# Designing a minibinder for a FAS1-like dehydratase domain

The target is a bacterial FAS1-like dehydratase domain-containing protein.

Target sequence: MYFEELKTGQSFALAGVTITEEQVRSFAEQYDPLRLHLDEEYAKTTRFGAIIAPGVMSFMLLWKQFLKWDVFGEQTVAGKSTKIEWFAPVFVGDVLSGEARITDTRVHNAYNGIVEVTVDIYNQKGGHVIRDVTETVVARRKE

Starting binder: DDDDDDSYMKVTVDVDRDGDDVHVNVKVKVSADNKDDSDFADMLAVLIAAMADADSFPGDGKHVTVTINFFYDDDDFDDFDD

Modelled complex:
Amino acid sequence: MYFEELKTGQSFALAGVTITEEQVRSFAEQYDPLRLHLDEEYAKTTRFGAIIAPGVMSFMLLWKQFLKWDVFGEQTVAGKSTKIEWFAPVFVGDVLSGEARITDTRVHNAYNGIVEVTVDIYNQKGGHVIRDVTETVVARRKE
Amino acid sequence: DDDDDDSYMKVTVDVDRDGDDVHVNVKVKVSADNKDDSDFADMLAVLIAAMADADSFPGDGKHVTVTINFFYDDDDFDDFDD
Repeated sequence: MYFEELKTGQSFALAGVTITEEQVRSFAEQYDPLRLHLDEEYAKTTRFGAIIAPGVMSFMLLWKQFLKWDVFGEQTVAGKSTKIEWFAPVFVGDVLSGEARITDTRVHNAYNGIVEVTVDIYNQKGGHVIRDVTETVVARRKE
Repeated sequence: DDDDDDSYMKVTVDVDRDGDDVHVNVKVKVSADNKDDSDFADMLAVLIAAMADADSFPGDGKHVTVTINFFYDDDDFDDFDD
């Protein structure tokens, strides 16, 4: 969609993702090799009591579900900002789902607009895990 | 190719701790030639570095926020012009 087709209040359901031991191990070994993510005996001694998933991994798995909607398509110009808040830990076996909503749109210039998308991610118990607010530069329709 | 003066990425990370809250502010300055080819892998590396500086994620009672702002050097004020 071009910028002019994107409206505040549009929403996109994010399909559920099960957090697996293999995903956590693979991601952490490559990008976040902390004992908190890789060592069960160590994790038992922490305030979490078990291995937790890397927060970035959980966010990216659900952001991928938003990207499958392909809302902006070829009109994506650039990312402008993202703000991610983590509210709760994520454990192996959790099922994360969520919703992406267009929460603001504003004209930037004759060629581009800025679209704000708010993503809220929840676990299987309805607990709020992550909020993301991302601004994307989207091409305007021009004759 | 690093000797191309149209292609660079500069990352600045600020961590501000206020009681139980941790705010990680990441500024990414990208050359104008890369604005269409932004690399999410580079963004991921920046997030991981910022998380390592913050040293922990919240379980109970703590709040961690990461903010990333991208700046493209088409002009001094982050305008997006063709």

All structures and binding effects described here are computed predictions, not experimental measurements.

## Mutant 1: M51→R, F57→M and F80→Y

What happens when two helix positions and a loop position change together? Binder M51 grazes target V56, and F57 makes a backbone hydrogen bond to target R47. In the loop, F80 rests on target H108 and V137, its backbone bonded to H108.

Result: Predicted binding is essentially unchanged, so the starting binder remains the working design. R51 finds no steady partner, M57 lies against target F48, and Y80 moves to target Y111. Gains and losses may cancel.

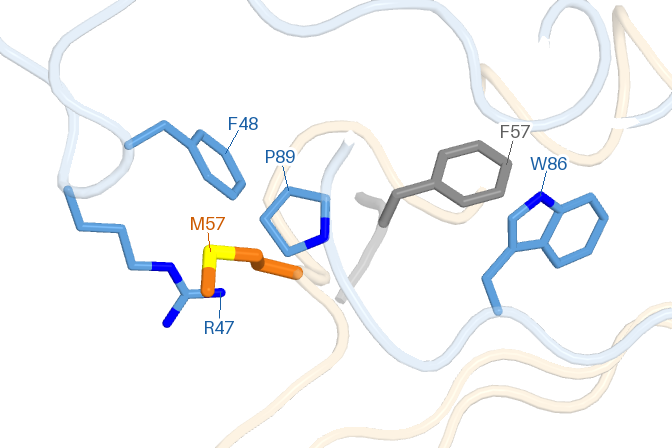
F57→M near target R47, F48, W86 and P89, with the old side chain in gray, the new one in orange and target residues in blue. Throughout, dashed lines are the polar contacts of just the one model drawn; the text follows the consensus of the predictions, so the two can differ.

## Mutant 2: D81→N

What does removing a charge near the binder's C-terminus do? Loop residue D81 has no lasting contact with the target.

Result: The mutation is predicted to leave binding about the same and is set aside. N81 hydrogen-bonds to target N112, but such a bond on a probably exposed tail may simply replace one to water.

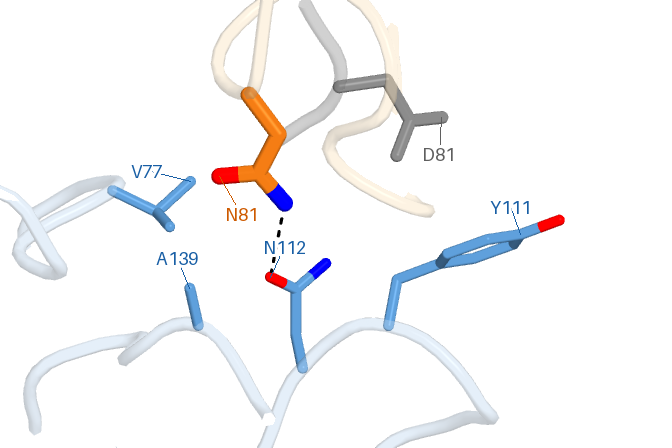
D81→N near target V77, Y111, N112 and A139, with the old binder overlaid on the new pose.

## Mutant 3: I68→H

How does histidine fare in the binder's third strand? I68 pairs its backbone with target T82 and leans on the same residue.

Result: This is predicted to diminish binding sharply, and the mutant has no reliable placement on the target. Isoleucine is nonpolar and favors strands, so a polar ring probably disturbs the packing that supports the pairing. I68 stays.

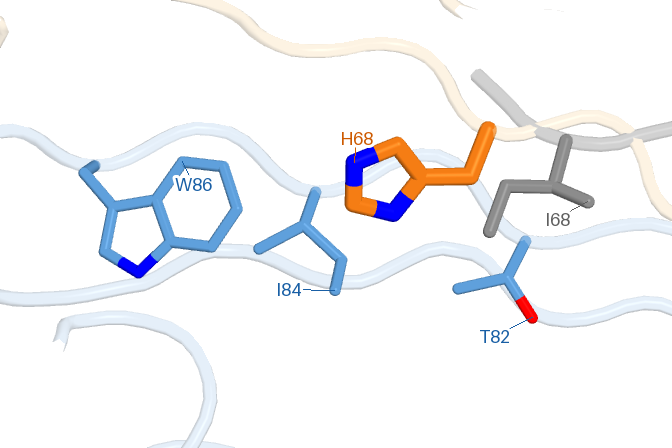
I68→H beside target T82, I84 and W86.

## Mutant 4: F80→S

How much does the ring of binder F80 matter? It lies against target H108 and V137.

Result: Predicted binding holds steady, and the mutation is not kept. S80 makes no stable contact, while binder F77 settles onto target V137. The neighboring ring may be compensating.

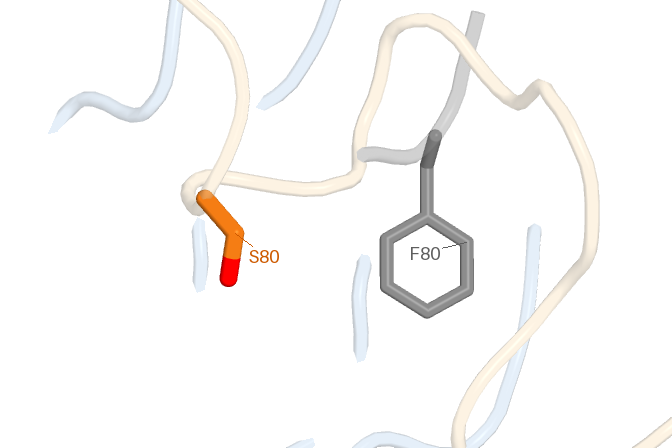
F80→S with the old binder overlaid on the new pose and no target residue close enough to show.

## Mutant 5: Y72→H

Can one ring stand in for another? In the third strand, binder Y72 sits on target A78 and hydrogen-bonds to the backbone of target G79.

Result: Y72→H is predicted to diminish binding, and its pose is uncertain, so Y72 stays. Histidine is shorter and may be unable to supply both the packing and the hydrogen bond.

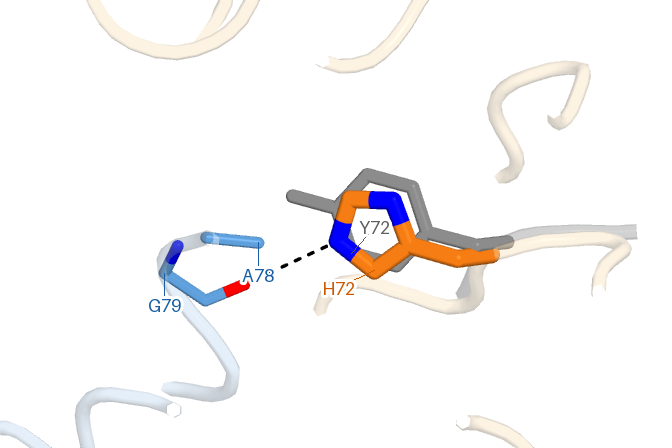
Y72→H beside target A78 and G79.

## Mutant 6: D3→L, V66→I and F80→L

What do three aliphatic replacements do? Binder D3, in the N-terminal loop, has no steady target contact. Strand residue V66 pairs with target I84 and touches W86, while F80 meets target H108 and V137.

Result: No clear change in binding is predicted, and none is carried forward. I66 preserves valine's contacts, as suits a similar branched side chain, and neither leucine engages the target. The pose shifts, taking binder P58 off target W86.

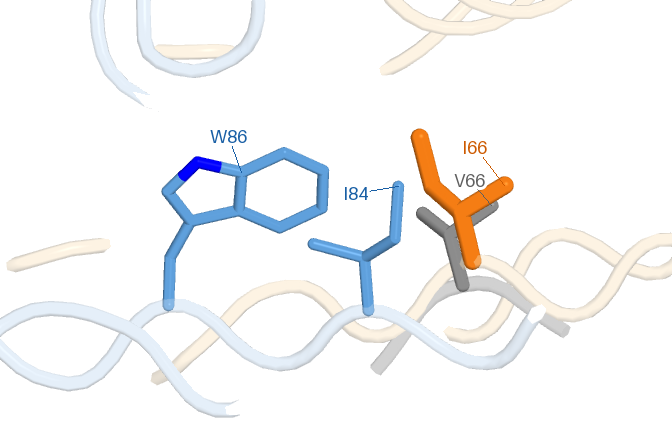
V66→I beside target I84 and W86.

## Mutant 7: P58→R, F80→L and D82→N

What follows from replacing a helix proline along with two tail residues? Binder P58 lies on target W86, F80 lies on target H108 and V137, and D82 has no settled partner.

Result: The trio is predicted to boost binding and becomes the working design. R58 still contacts target W86, L80 is disengaged, and N82 brushes target Y111. The binder shifts, so its D55 hydrogen-bonds to target H37, although V64 loses its backbone bond to target W86. Arginine suits both a helix and a tryptophan neighbor, but no single mutation can be credited.

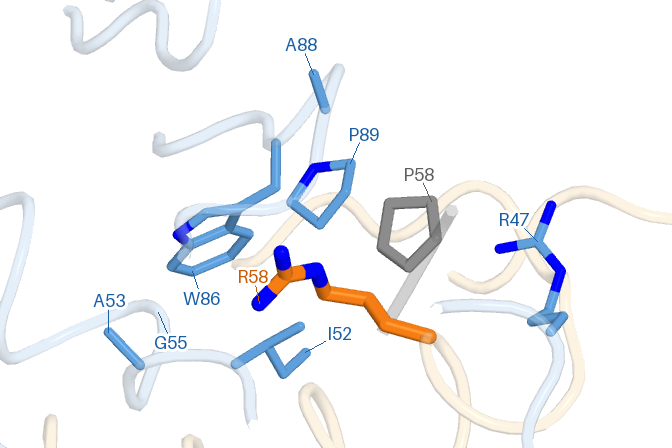
P58→R among target R47, I52, A53, G55, W86, A88 and P89.

## Mutant 8: G59→V

What does a side chain do at binder G59? This helix glycine lightly touches target L36, R47 and F48.

Result: Valine is predicted to diminish binding greatly, leaving no trustworthy pose. Its branched side chain may crowd the target or demand a backbone shape that fits poorly here. G59 stays.

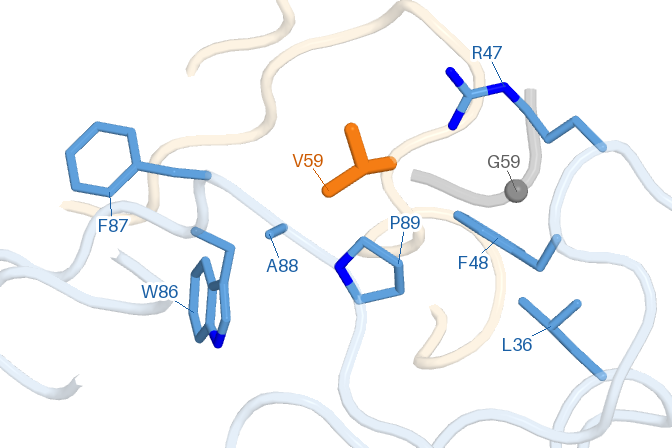
G59→V overlaid on the earlier design's pose, near target L36, R47, F48, W86, F87, A88 and P89.

## Mutant 9: I48→N, D55→I and F70→N

What if polar and nonpolar character is switched at three sites? In the helix, binder I48 contacts target Y31. D55 hydrogen-bonds to target H37 and the G55 backbone, touches P54, and sits near the like-charged D32. Strand residue F70 covers target G79 and K80, pairing with the K80 backbone.

Result: The combination is predicted to diminish binding severely and is dropped. No dependable pose emerges. The asparagines give up nonpolar surface and isoleucine cannot make aspartate's hydrogen bonds, so any of them could be responsible.

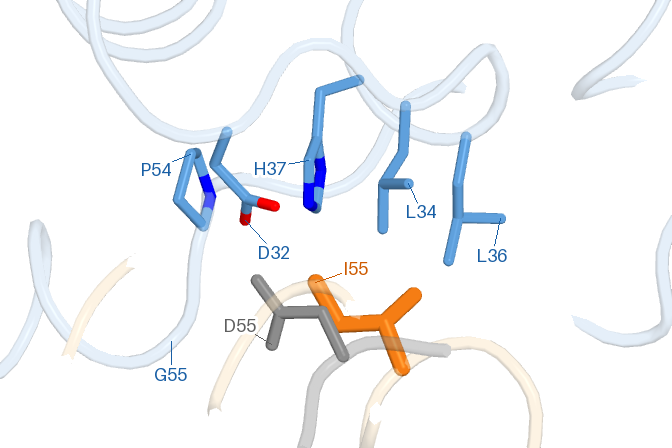
D55→I overlaid on the earlier design's pose, near target D32, L34, L36, H37, P54 and G55.

## Mutant 10: M51→A

What does trimming binder M51 do? In the working design, this helix residue presses on target V56.

Result: Alanine is predicted to boost binding and joins the working design. A51 touches target D32 as well as V56. Binder F40, M43 and L47 gain contacts with target W63, T82 and F59, respectively. The small, helix-friendly residue probably lets the helix seat more closely, which neither methionine nor the arginine of mutant 1 would encourage.

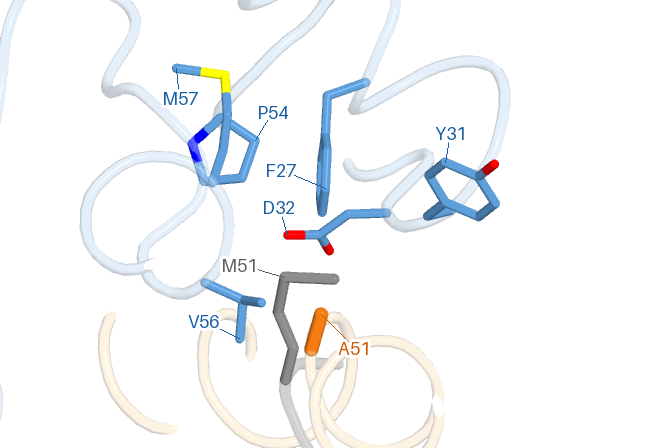
M51→A among target F27, Y31, D32, P54, V56 and M57.

## Mutant 11: V64→A

Does the same trimming suit the third strand? Binder V64 only skims target I84, E85 and W86.

Result: A large predicted drop in binding keeps V64 in place. A64 makes a backbone hydrogen bond with target W86, but the pose shifts and binder F40, M43 and L47 lose their recent gains. Valine may steady the binder's own sheet, a role its light target contacts would not reveal.

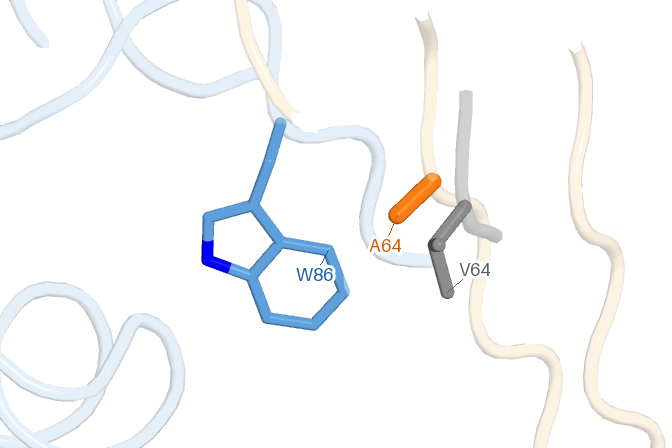
V64→A beside target W86.

## Mutant 12: A52→H

How does a larger residue fare at binder A52? This helix alanine rests against target D32.

Result: Binding is predicted to be much the same, so A52 remains. H52 contacts target L34 instead, while binder D75 and D76 lose backbone bonds to target H108 and N109. The site seems to have room for a ring without rewarding it.

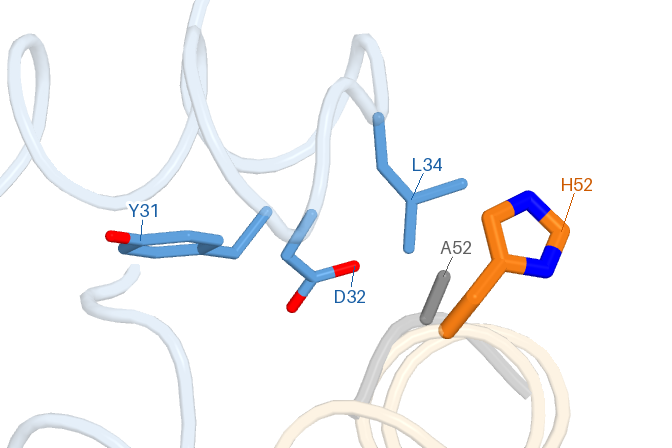
A52→H near target Y31, D32 and L34.

## Mutant 13: V66→Y

What does an aromatic ring do at binder V66? The valine pairs with the backbone of target I84 and packs against W86.

Result: Tyrosine is predicted to diminish binding substantially and is not kept. It retains the pairing and touches both target I84 and W86, but binder M43, L47 and I48 lose contact with target T82, I84 and M60, respectively. The ring probably wedges the helix away, which the smaller isoleucine of mutant 6 would not.

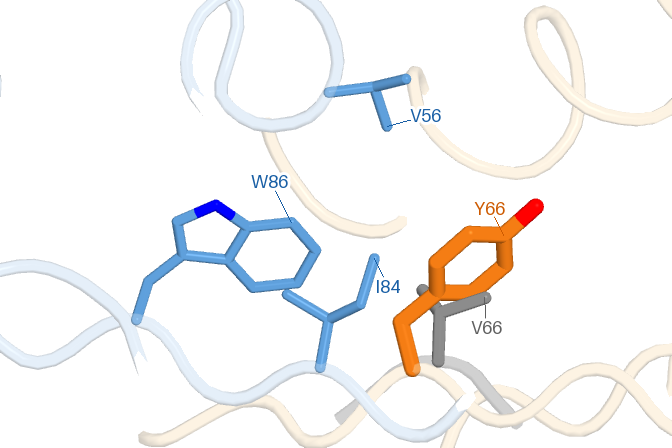
V66→Y among target V56, I84 and W86.

## Mutant 14: F70→M

What about a flexible chain in place of binder F70? Its ring covers target G79 and K80, and its backbone pairs with K80.

Result: F70→M is predicted to boost binding and enters the working design. M70 keeps the pairing and packing with target K80. Binder F40 now reaches target T76 and G79, and V64 regains its backbone bond to target W86. Methionine probably makes room for F40 while staying nonpolar, unlike the asparagine in mutant 9.

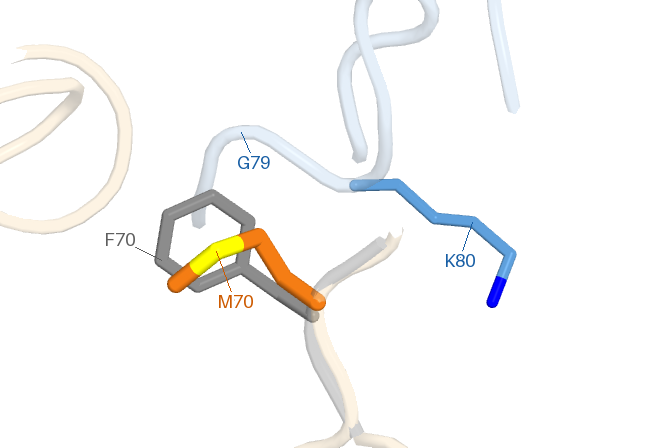
F70→M beside target G79 and K80.

## Mutant 15: V66→I

What does V66→I do on its own? Binder V66 still pairs with target I84 and touches W86.

Result: Predicted binding hardly moves, and valine stays. I66 makes the same contacts, suggesting that an extra methyl group fits. Farther away, binder D79 gains a salt bridge to target K142, while F40 loses target T76.

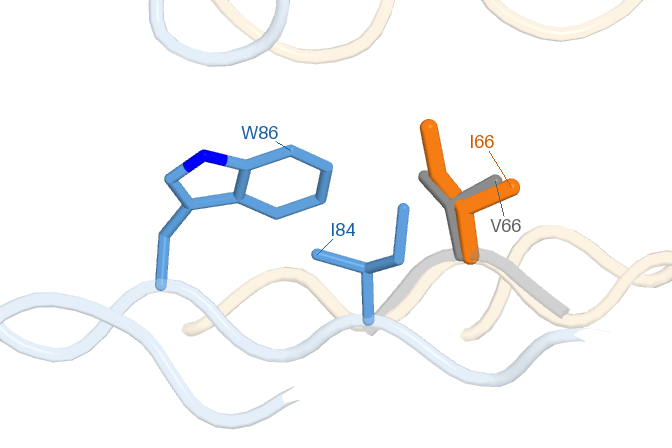
V66→I next to target I84 and W86.

## Mutant 16: D60→A

Does the charge on binder D60 matter? This helix residue makes only glancing contact with target R47.

Result: The mutation is predicted to be neutral and is left out. A60 has no steady target contact, so any attraction between the aspartate and target R47 probably counts for little.

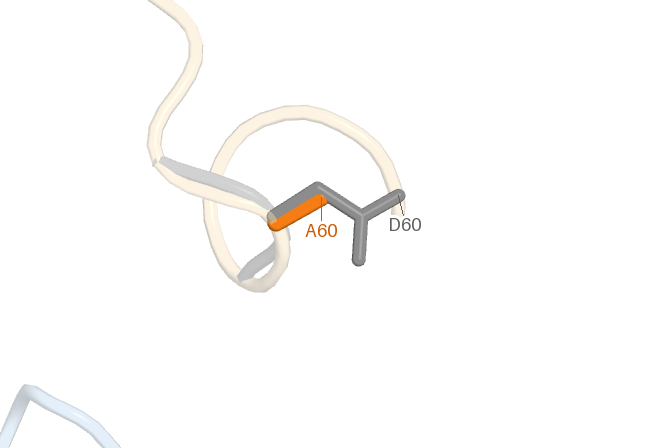
D60→A, with no target residue close enough to show.

## Mutant 17: D55→N

What happens when binder D55 keeps its shape but loses its charge? It hydrogen-bonds to target H37 and the G55 backbone, yet lies near the negative target D32.

Result: Asparagine is predicted to diminish binding steeply, so D55 stays. The pose shifts, N55 makes no lasting contact, and binder F40 leaves target W63, L67 and T76. The carboxylate's ability to accept hydrogen bonds through both oxygens probably outweighs the repulsion. Isoleucine, tried in mutant 9, also lacks that ability.

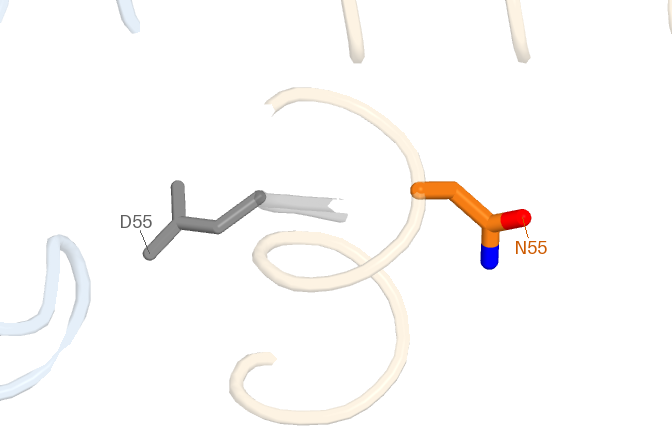
D55→N with the old binder overlaid on the new pose and no target residue close enough to show.

## Mutant 18: G59→A

What does a single methyl group do at binder G59? The glycine just brushes target L36, R47 and F48.

Result: G59→A is predicted to diminish binding and is not kept. A59 contacts target L36, but distant binder F40 loses target L67, T76 and T136. Valine costs more than alanine here, suggesting that added bulk pushes the binder out of position.

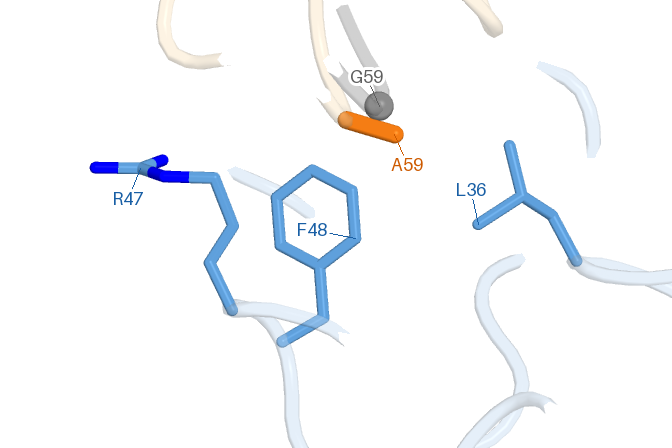
G59→A near target L36, R47 and F48.

## What this target wants from a binder

The best design overall is mutant 14, which carries M51→A, P58→R, F70→M, F80→L and D82→N. It is predicted to bind far better than the starting binder, with a confidently modelled interface.

Final binder: DDDDDDSYMKVTVDVDRDGDDVHVNVKVKVSADNKDDSDFADMLAVLIAAAADADSFRGDGKHVTVTINMFYDDDDFDDLDN

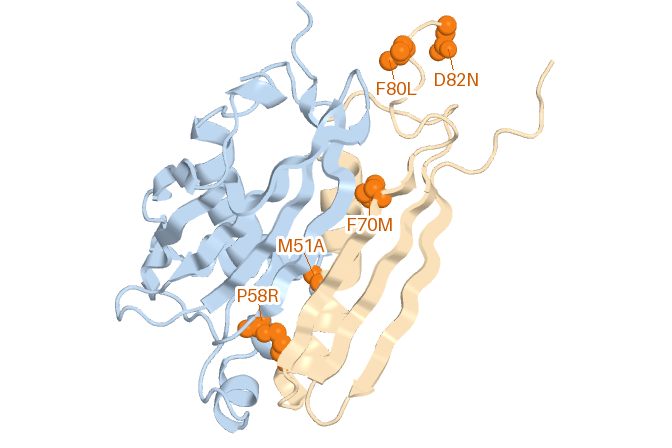
The final complex, with the target in pale blue, the binder in pale orange and side chains that differ from the start as orange spheres.

The predictions favor a binder strand that pairs with target K80, T82, I84 and W86. Compact, branched nonpolar residues suit this strand: valine at 64, valine or isoleucine at 66, and isoleucine at 68. Methionine is favored at 70, and tyrosine at 72 meets target A78 and G79.

Alongside the strand, binder F40, M43, L47 and I48 cover a largely hydrophobic target surface that includes Y31, V56, F59, M60 and W63. The models favor alanine at 51, aspartate at 55 to bond with target H37 and G55, and glycine at 59. Binder R58 lies on target W86 and bonds to the A88 backbone, though its contribution is never isolated. Binder positions 52, 60, 80 and 81 appear tolerant.

The predictions argue against a side chain at 59, alanine at 64, tyrosine at 66, histidine at 68 or 72, and asparagine at 55. Above all, they disfavor gaining a local contact at the expense of packing elsewhere along the interface.